Nanobody design against a Leptotrichia SH3 domain-containing protein

The target was an SH3 domain-containing protein from Leptotrichia sp. OH3620_COT-345.

Target sequence, possibly a single domain: MLKVGKIYVVSYKDGYIDVRNQADSTSQISENLLNGTQIMKYSQEGDRCYVKFPLKSGGALSKDIGYIHKSQLKK

Starting nanobody, numbered sequentially rather than by an antibody scheme: QVQLQESGGGLVQAGGSLRLSCAASGTTLSYYSTGWYRQAPGKEREFVATINSYGSTLYADSVKGRFTISRDNAKNTVYLQMNSLKPEDTAVYYCAVRDDDYERIKYWGQGTQVTVSS

Modelled complex:
């Protein structure tokens, strides 16, 4: 179960990032997020951050955990 | 040898339209995400739009609703339809191919100038 989350901001040289459905950069993409998007980071294993992210349909956070590489986020 | 050739840039009045083309050789665009970036004088290159291998699109907030990205697989070409152009859209526009598995841009085009006069 997730603990207390902290706000991080998407920041990557390509201008956007892919949120993955597993801690693996070749796994299915759950969402694409523009630089500047705020996400809630709950934990990290290795280089992969466990996050909930805003849905494109409206400002609600995702129900499922997504995975983003640590280099693609900043505080 | 992969080559990306942009075309369709030019001078246009504010409120006008242009369509940019990015024709590729040496790679198949439908296997990758292909996008448009732009760089105005004295500014960093910024993301404009992308279309992935499945045809899904993503737009920067500054162009959403005015620009449309599309791909013609038979011509191995990606397009950027730019409507309701503003002086702040003035920039060199670059086509870029991204390898989503490595999450990095592999190839850049040479750029085409778009100038929007007030």
């Amino acid at each position: 179960m997730l603990k207390v989350g902290k706000i991080y901001v998407v920041s990557y040289k390509d201008g956007y990032i892919d949120v993955r459905n597993q801690a693996d950069s070749t796994s299915q993409i759950s969402e694409n997020l523009l630089n500047g998007t705020q996400i809630m980071k709950y934990s990290q294993e290795g280089d992969r951050c466990y996050v909930k992210f805003p849905l494109k349909s409206g400002g609600a956070l995702s129900k499922d955990i997504g995975y983003i590489h640590k280099s693609q986020l900043k505080k | 040898q992969v080559q990306l050739q942009e075309s369709g840039g030019g001078l246009v009045q504010a409120g006008g339209s242009l369509r940019l083309s990015c024709a590729a050789s040496g790679t198949t665009l439908s296997y990758y995400s292909t996008g448009w970036y732009r760089q105005a004088p004295g500014k960093e290159r910024e993301f404009v739009a992308t279309i992935n291998s499945y045809g899904s699109t993503l737009y920067a907030d500054s162009v959403k609703g005015r620009f449309t990205i599309s791909r013609d697989n038979a011509k191995n070409t990606v397009y950027l339809q730019m409507n309701s152009l503003k002086p702040e859209d003035t920039a060199v526009y670059y086509c870029a191919v991204r390898d989503d598995d490595y999450e990095r841009i592999k190839y850049w085009g040479q750029g085409t100038q778009v100038t929007v006069s007030s």

Every structure, and every gain or loss in binding, was computed rather than measured.

1. With Arg98Lys and Ile105His in CDR3, the binder was predicted to bind far less strongly. Arg98 had formed salt bridges with target Asp14 and Asp18 and hydrogen-bonded to target Tyr16, while Ile105 lay against Asp14. The variant had no reliable placement. Lysine keeps the charge but lacks arginine's broad, flat head, which may have mattered.

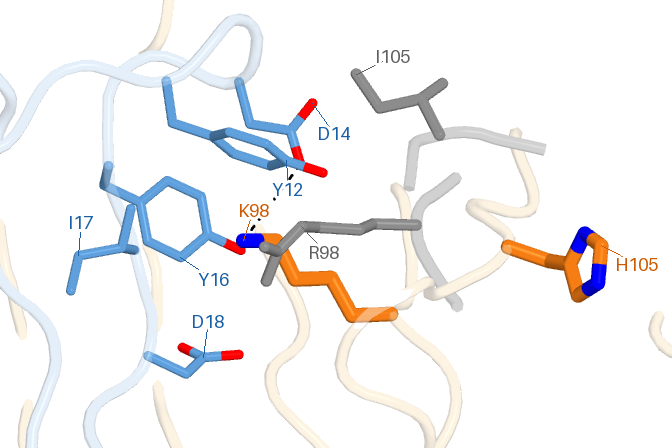
Arg98Lys and Ile105His near target Asp14, Tyr16 and Asp18, with old side chains gray, new ones orange and target residues blue. Only one of the repeated predictions is pictured each time, with dashes for its possible hydrogen bonds; the discussion ignores those that don't recur across predictions.

2. Once Tyr59Leu and Arg98Leu were in the starting sequence, predicted affinity was much lower, and the binding mode became uncertain. Tyr59, in CDR2, had only grazed target Leu34. The likelier cause was Leu98, which could not pair with the target's aspartates.

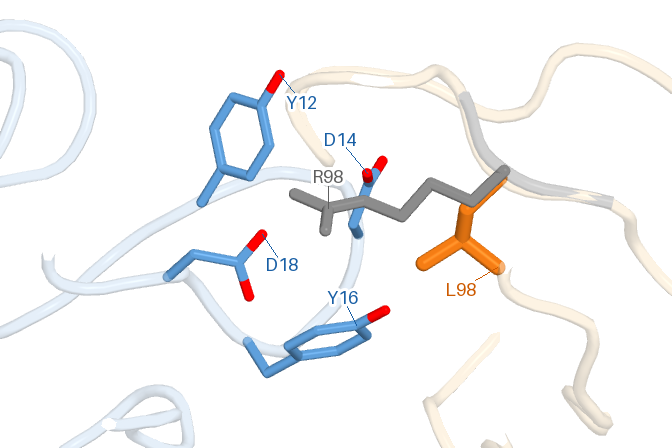
Arg98Leu overlaid on the earlier pose, near target Asp14, Tyr16 and Asp18.

3. In the Leu58Val and Arg98Tyr variant, modelled binding was far weaker than at the start, with no dependable pose. Leu58, in CDR2, had packed against target Tyr16 and Leu34. Valine has less reach and tyrosine no positive charge, so either mutation could have hurt.

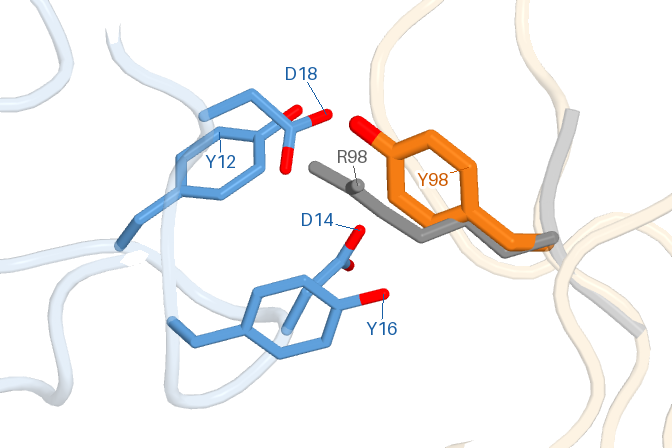
Arg98Tyr overlaid on the earlier pose, near target Asp14, Tyr16 and Asp18.

4. Given Leu58Met and Ile105Val, the binder was expected to bind much less strongly, and it could not be placed reliably. Both mutations kept hydrophobic character, suggesting that shape mattered against target Tyr16 and Leu34, against Asp14, or in both places.

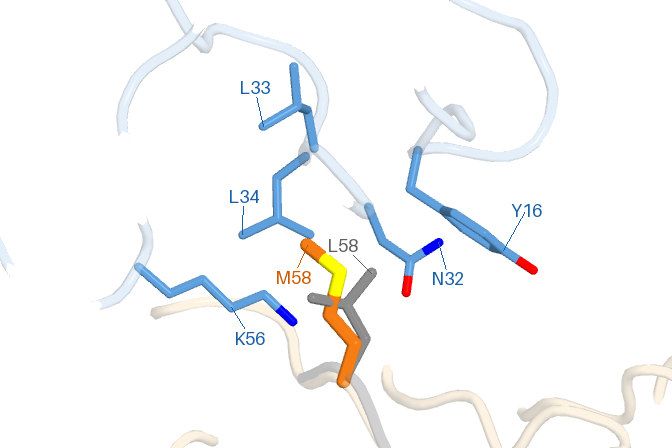
Leu58Met overlaid on the earlier pose, near target Tyr16, Leu33 and Leu34.

5. With Leu58Tyr and Asp101Gln in place, computed affinity fell steeply and no clear pose emerged. Asp101, in CDR3, had made a backbone hydrogen bond to target Ser25 and rested on Thr26. Tyrosine may have fitted poorly where Leu58 sat, but its effect was not isolated. The starting sequence remained the best design so far.

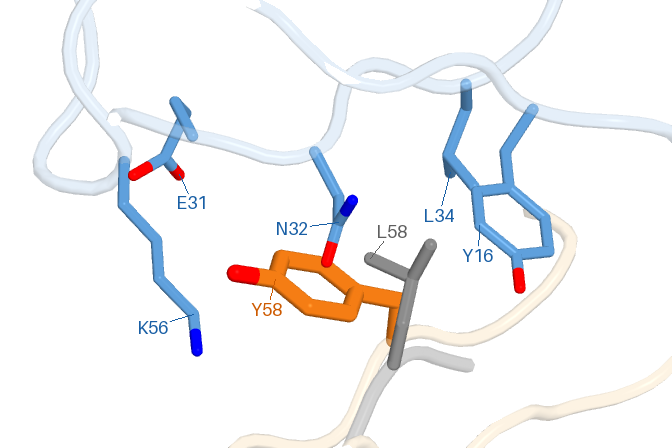
Leu58Tyr near target Tyr16, Asn32 and Leu34.

6. In the Glu103Asp and Arg104Glu variant, predicted binding was stronger than at the start. The shorter Asp103 gave up a salt bridge with target Arg20, but kept hydrogen bonds to Tyr12 and Gln72 and added packing on Tyr12. Arg104 had skirted target Lys13 and Asp14, whereas Glu104 only brushed Asp14; removing a positive charge near the lysine may have helped. Binder Thr57 also gained a backbone hydrogen bond to target Lys56. Both CDR3 mutations were carried forward.

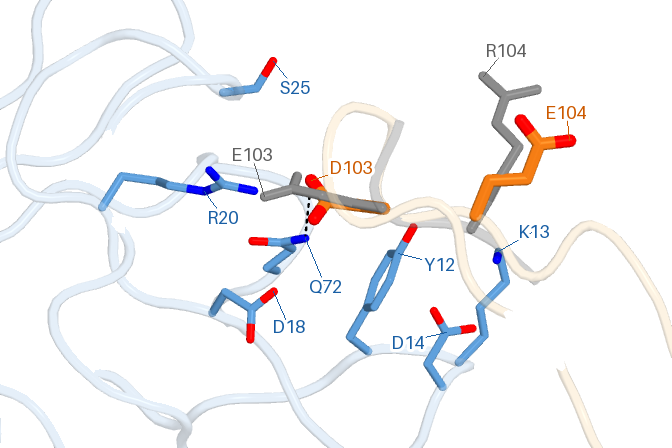
Glu103Asp and Arg104Glu near target Tyr12, Lys13, Asp14, Arg20 and Gln72.

7. Carrying Ser33Gly and Asp100Lys, the binder was predicted to bind less strongly than the best design so far. Gly33, in CDR1, lost serine's light contact with target Tyr16. Asp100 had sat near the like-charged target Asp18 and made a backbone hydrogen bond to Arg20. Lys100 merely grazed Arg20, perhaps repelled by its charge, and binder Asp103 lost its bond to target Gln72.

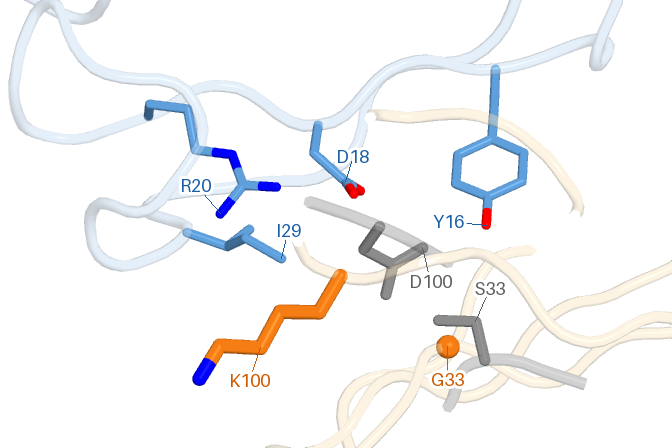
Asp100Lys and Ser33Gly near target Tyr16, Asp18 and Arg20.

8. Once Thr50Arg and Ile105Lys were introduced, expected affinity was far lower and the pose was unresolved. Thr50, in CDR2, had packed against target Tyr16, where arginine was probably too large. Lys105 might have complemented target Asp14, but any such benefit did not rescue the pair.

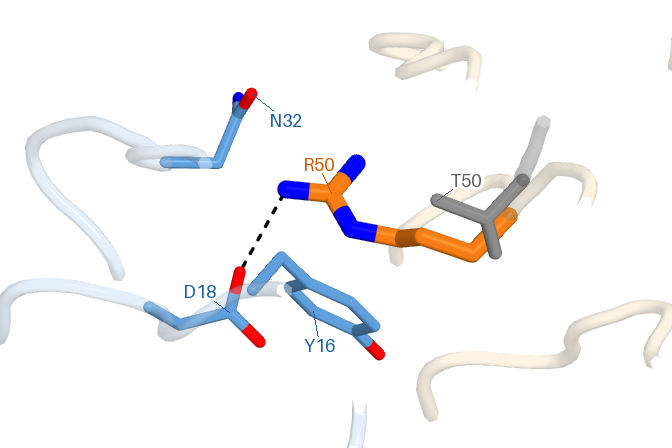
Thr50Arg near target Tyr16, Asp18 and Asn32.

9. In the Tyr54Leu and Arg98Trp variant, modelled binding was much weaker, without a trustworthy pose. Tyr54, in CDR2, had been at the fringe of target Ile29. Tryptophan could not reproduce Arg98's salt bridges with target Asp14 and Asp18, the more plausible cause.

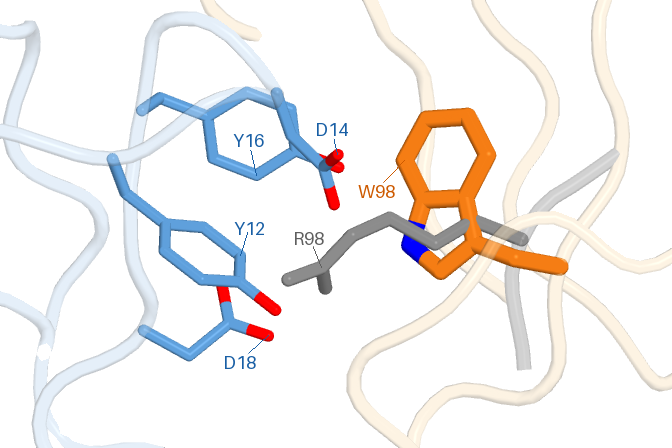
Arg98Trp overlaid on the earlier pose, near target Asp14, Tyr16 and Asp18.

10. With Tyr54Thr and Tyr59Leu, the binder was expected to bind more strongly than the best design so far. As before, these positions only skimmed target Ile29 and Leu34, so their own contacts did not explain the gain. Binder Phe47 and Asn52 gained packing on target Gly15 and Ile29 respectively, while Asp103 lost its bond to Gln72; CDR2 may have settled differently. Both mutations were kept, and the acceptance of Leu59 pointed further toward Arg98Leu as the problem in trial 2.

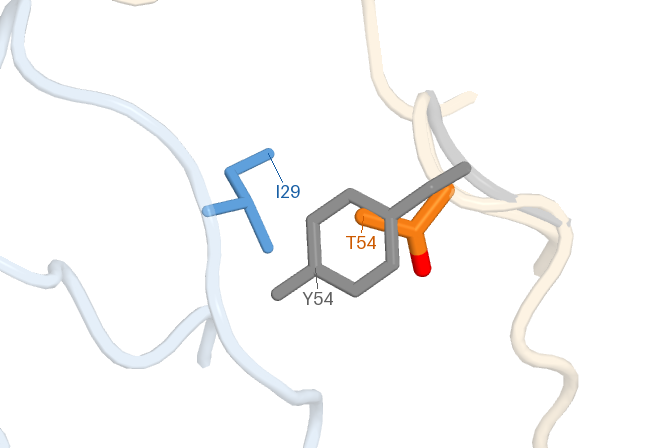
Tyr54Thr near target Ile29, with the old binder overlaid on the new pose.

11. After Thr50Ile and Ile105Ala, predicted affinity was far lower, and no convincing complex formed. Thr50 had by then both packed on and hydrogen-bonded to target Tyr16. Isoleucine replaced its hydroxyl with extra bulk, while alanine removed most of the side chain that had met target Asp14.

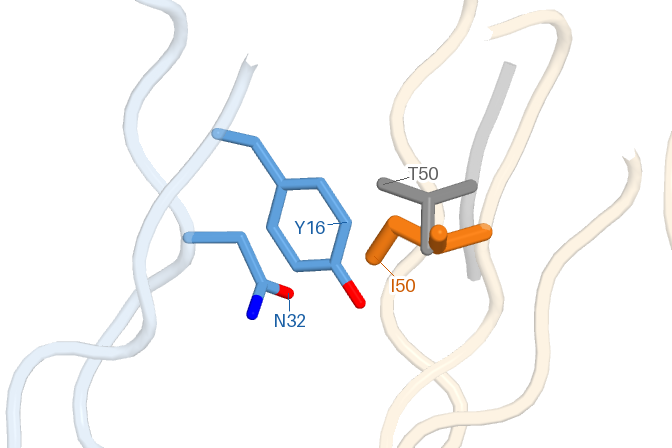
Thr50Ile near target Tyr16 and Asn32.

12. In the Asp100Pro and Ile105Val variant, computed binding was much weaker. Pro100 traded a salt bridge with target Arg20 for glancing contacts, and Val105 scarcely reached Asp14. Binder Arg98 gained packing on Asp14, but Ser33, Asn52 and Ser56 lost interactions with target Asp18, Ile29 and Asn32 respectively. These distant losses suggested a wider shift, perhaps because proline constrained CDR3.

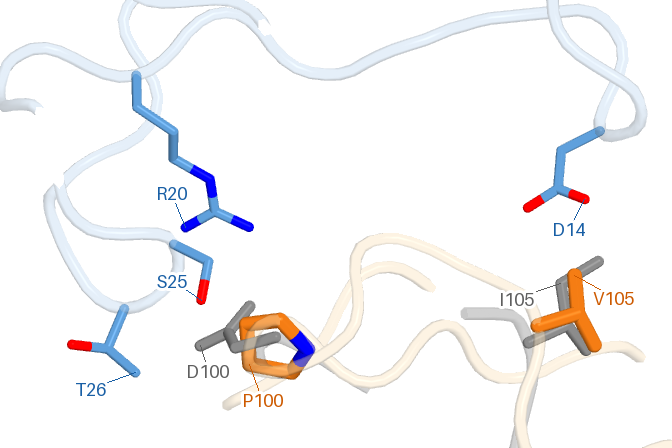
Asp100Pro and Ile105Val near target Asp14, Arg20, Ser25 and Thr26.

13. Given Leu58Ile and Glu104Val, the binder was predicted to bind far less strongly, and its position became uncertain. Leu58 had nestled against target Tyr16, Asn32, Leu33 and Leu34, a fit that isoleucine's different branching may have spoiled. Glu104 had by then formed a hydrogen bond with target Tyr12 and a salt bridge with Lys13, neither possible for valine's side chain.

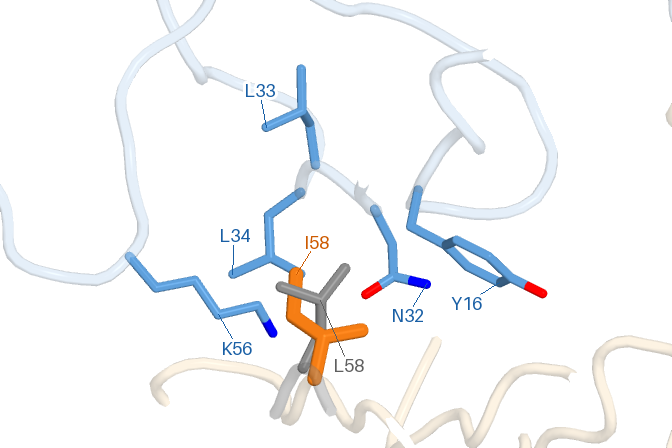
Leu58Ile near target Tyr16, Asn32, Leu33 and Leu34.

14. Once Leu59Tyr and Asp101Tyr were in the sequence, modelled affinity was much lower. The restored Tyr59 still only brushed target Leu34. Tyr101 packed on target Thr26, where Asp101 had lightly met Ser25, but binder Glu104 lost its hydrogen bond to target Tyr12. These modest changes did not readily explain so large a drop.

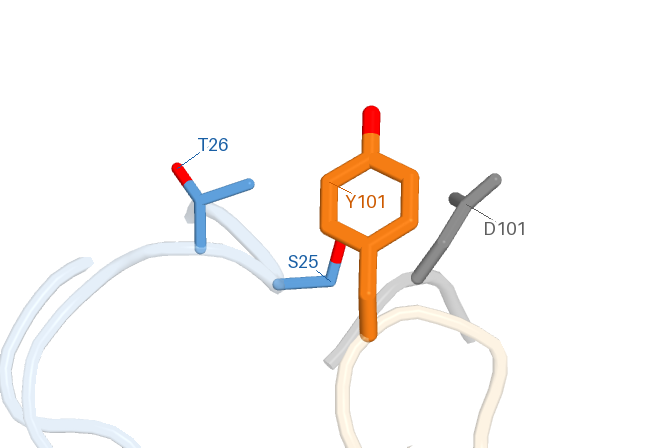
Asp101Tyr near target Ser25 and Thr26.

15. In the Thr50Ile and Asn52Asp variant, expected binding was far weaker, with no settled pose. Isoleucine again added bulk beside target Tyr16. Asn52 had packed on target Ile29, and aspartate may have been unwelcome near the acidic Asp18 and Glu31.

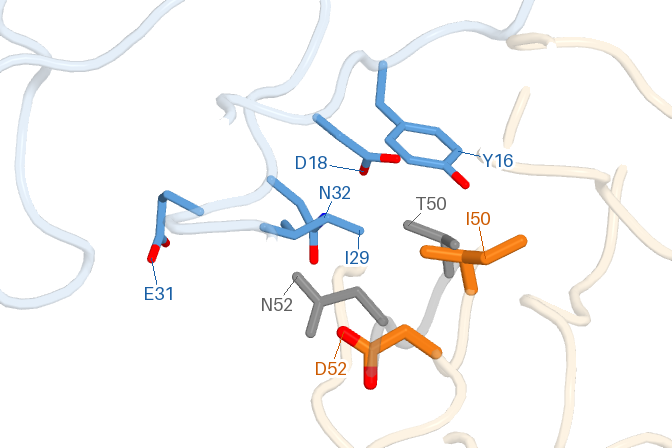
Asn52Asp and Thr50Ile near target Tyr16, Asp18, Ile29 and Glu31.

16. With Asn52Lys and Asp100Trp, the binder was computed to bind much less strongly and had no reliable placement. Lysine put a long, charged chain where asparagine had met target Ile29, and tryptophan removed the charge that had paired with target Arg20. Crowding at either site was plausible.

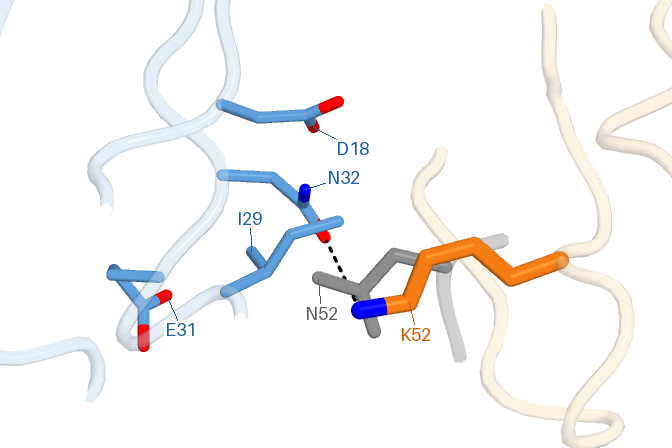
Asn52Lys near target Asp18, Ile29 and Glu31.

17. After Ser33Ala and Asp103Glu, predicted affinity was far lower. Alanine lost Ser33's hydrogen bond to target Asp18 and most of its packing on Tyr16. Asp103 had by then regained a salt bridge with target Arg20; Glu103 reached Arg48 and Gln72 instead. Binder Thr50, Asn52 and Ser56 also lost interactions, suggesting that the new CDR3 contacts came with a looser CDR2.

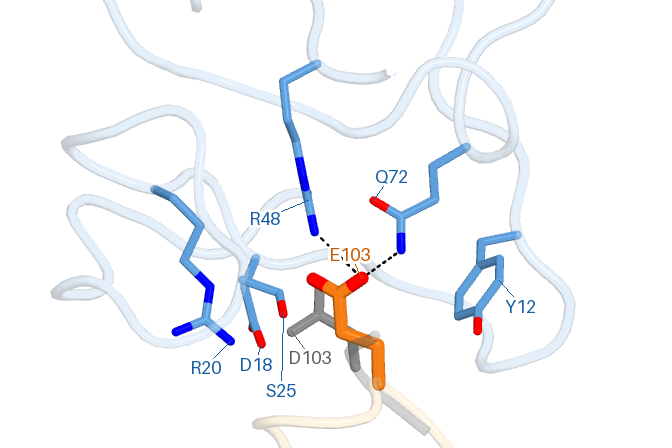
Asp103Glu near target Tyr12, Arg20, Arg48 and Gln72.

18. In the Thr50Ala and Asp100Glu variant, modelled binding was stronger than in the best design so far. Ala50 kept its packing on target Tyr16 but lost the hydrogen bond. Glu100 gave up the salt bridge with target Arg20 and only grazed Ser25 and Thr26. The contacts did not explain the gain, though they suggested that neither bond was essential and that the earlier trouble at position 50 came from bulk. Both mutations were kept.

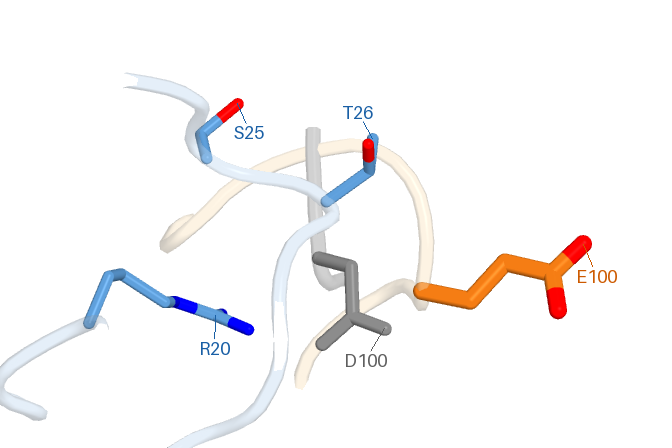
Asp100Glu near target Arg20, Ser25 and Thr26.

The best design overall came from trial 18. It carried Thr50Ala, Tyr54Thr, Tyr59Leu, Asp100Glu, Glu103Asp and Arg104Glu, had a confidently modelled interface, and was predicted to bind far more strongly than the starting nanobody.

Final sequence: QVQLQESGGGLVQAGGSLRLSCAASGTTLSYYSTGWYRQAPGKEREFVAAINSTGSTLLADSVKGRFTISRDNAKNTVYLQMNSLKPEDTAVYYCAVRDEDYDEIKYWGQGTQVTVSS

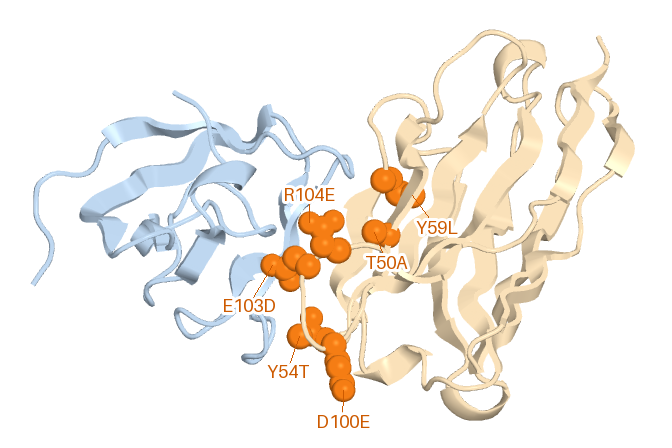
The final complex, with the target pale blue, the binder pale orange and side chains that differ from the start as orange spheres.

Because mutations came in pairs, preferences at single positions remained inferences. The predictions favored a binder centered on target Tyr16 and the neighboring Asp14 and Asp18. Arg98 engaged all of them, and every variant replacing it fared much worse, as did those replacing Leu58, against Tyr16 and Leu34, or Ile105, against Asp14. Framework Tyr37 and Phe47 supported this patch but were never varied.

Around that core, the predictions favored a small residue at binder position 50, serine's hydroxyl at 33 for target Asp18, and neutral asparagine at 52 against Ile29. They also favored the smaller Thr54 and Leu59 at the edge, and an acidic CDR3: Asp103 for target Tyr12 and Arg20, Glu104 for Tyr12 and Lys13, and acids at 100 and 101 near Ser25 and Thr26. They disfavored bulk at 50, charge at 52, lysine, proline or tryptophan at 100, and even conservative substitutions at 58, 98 and 105.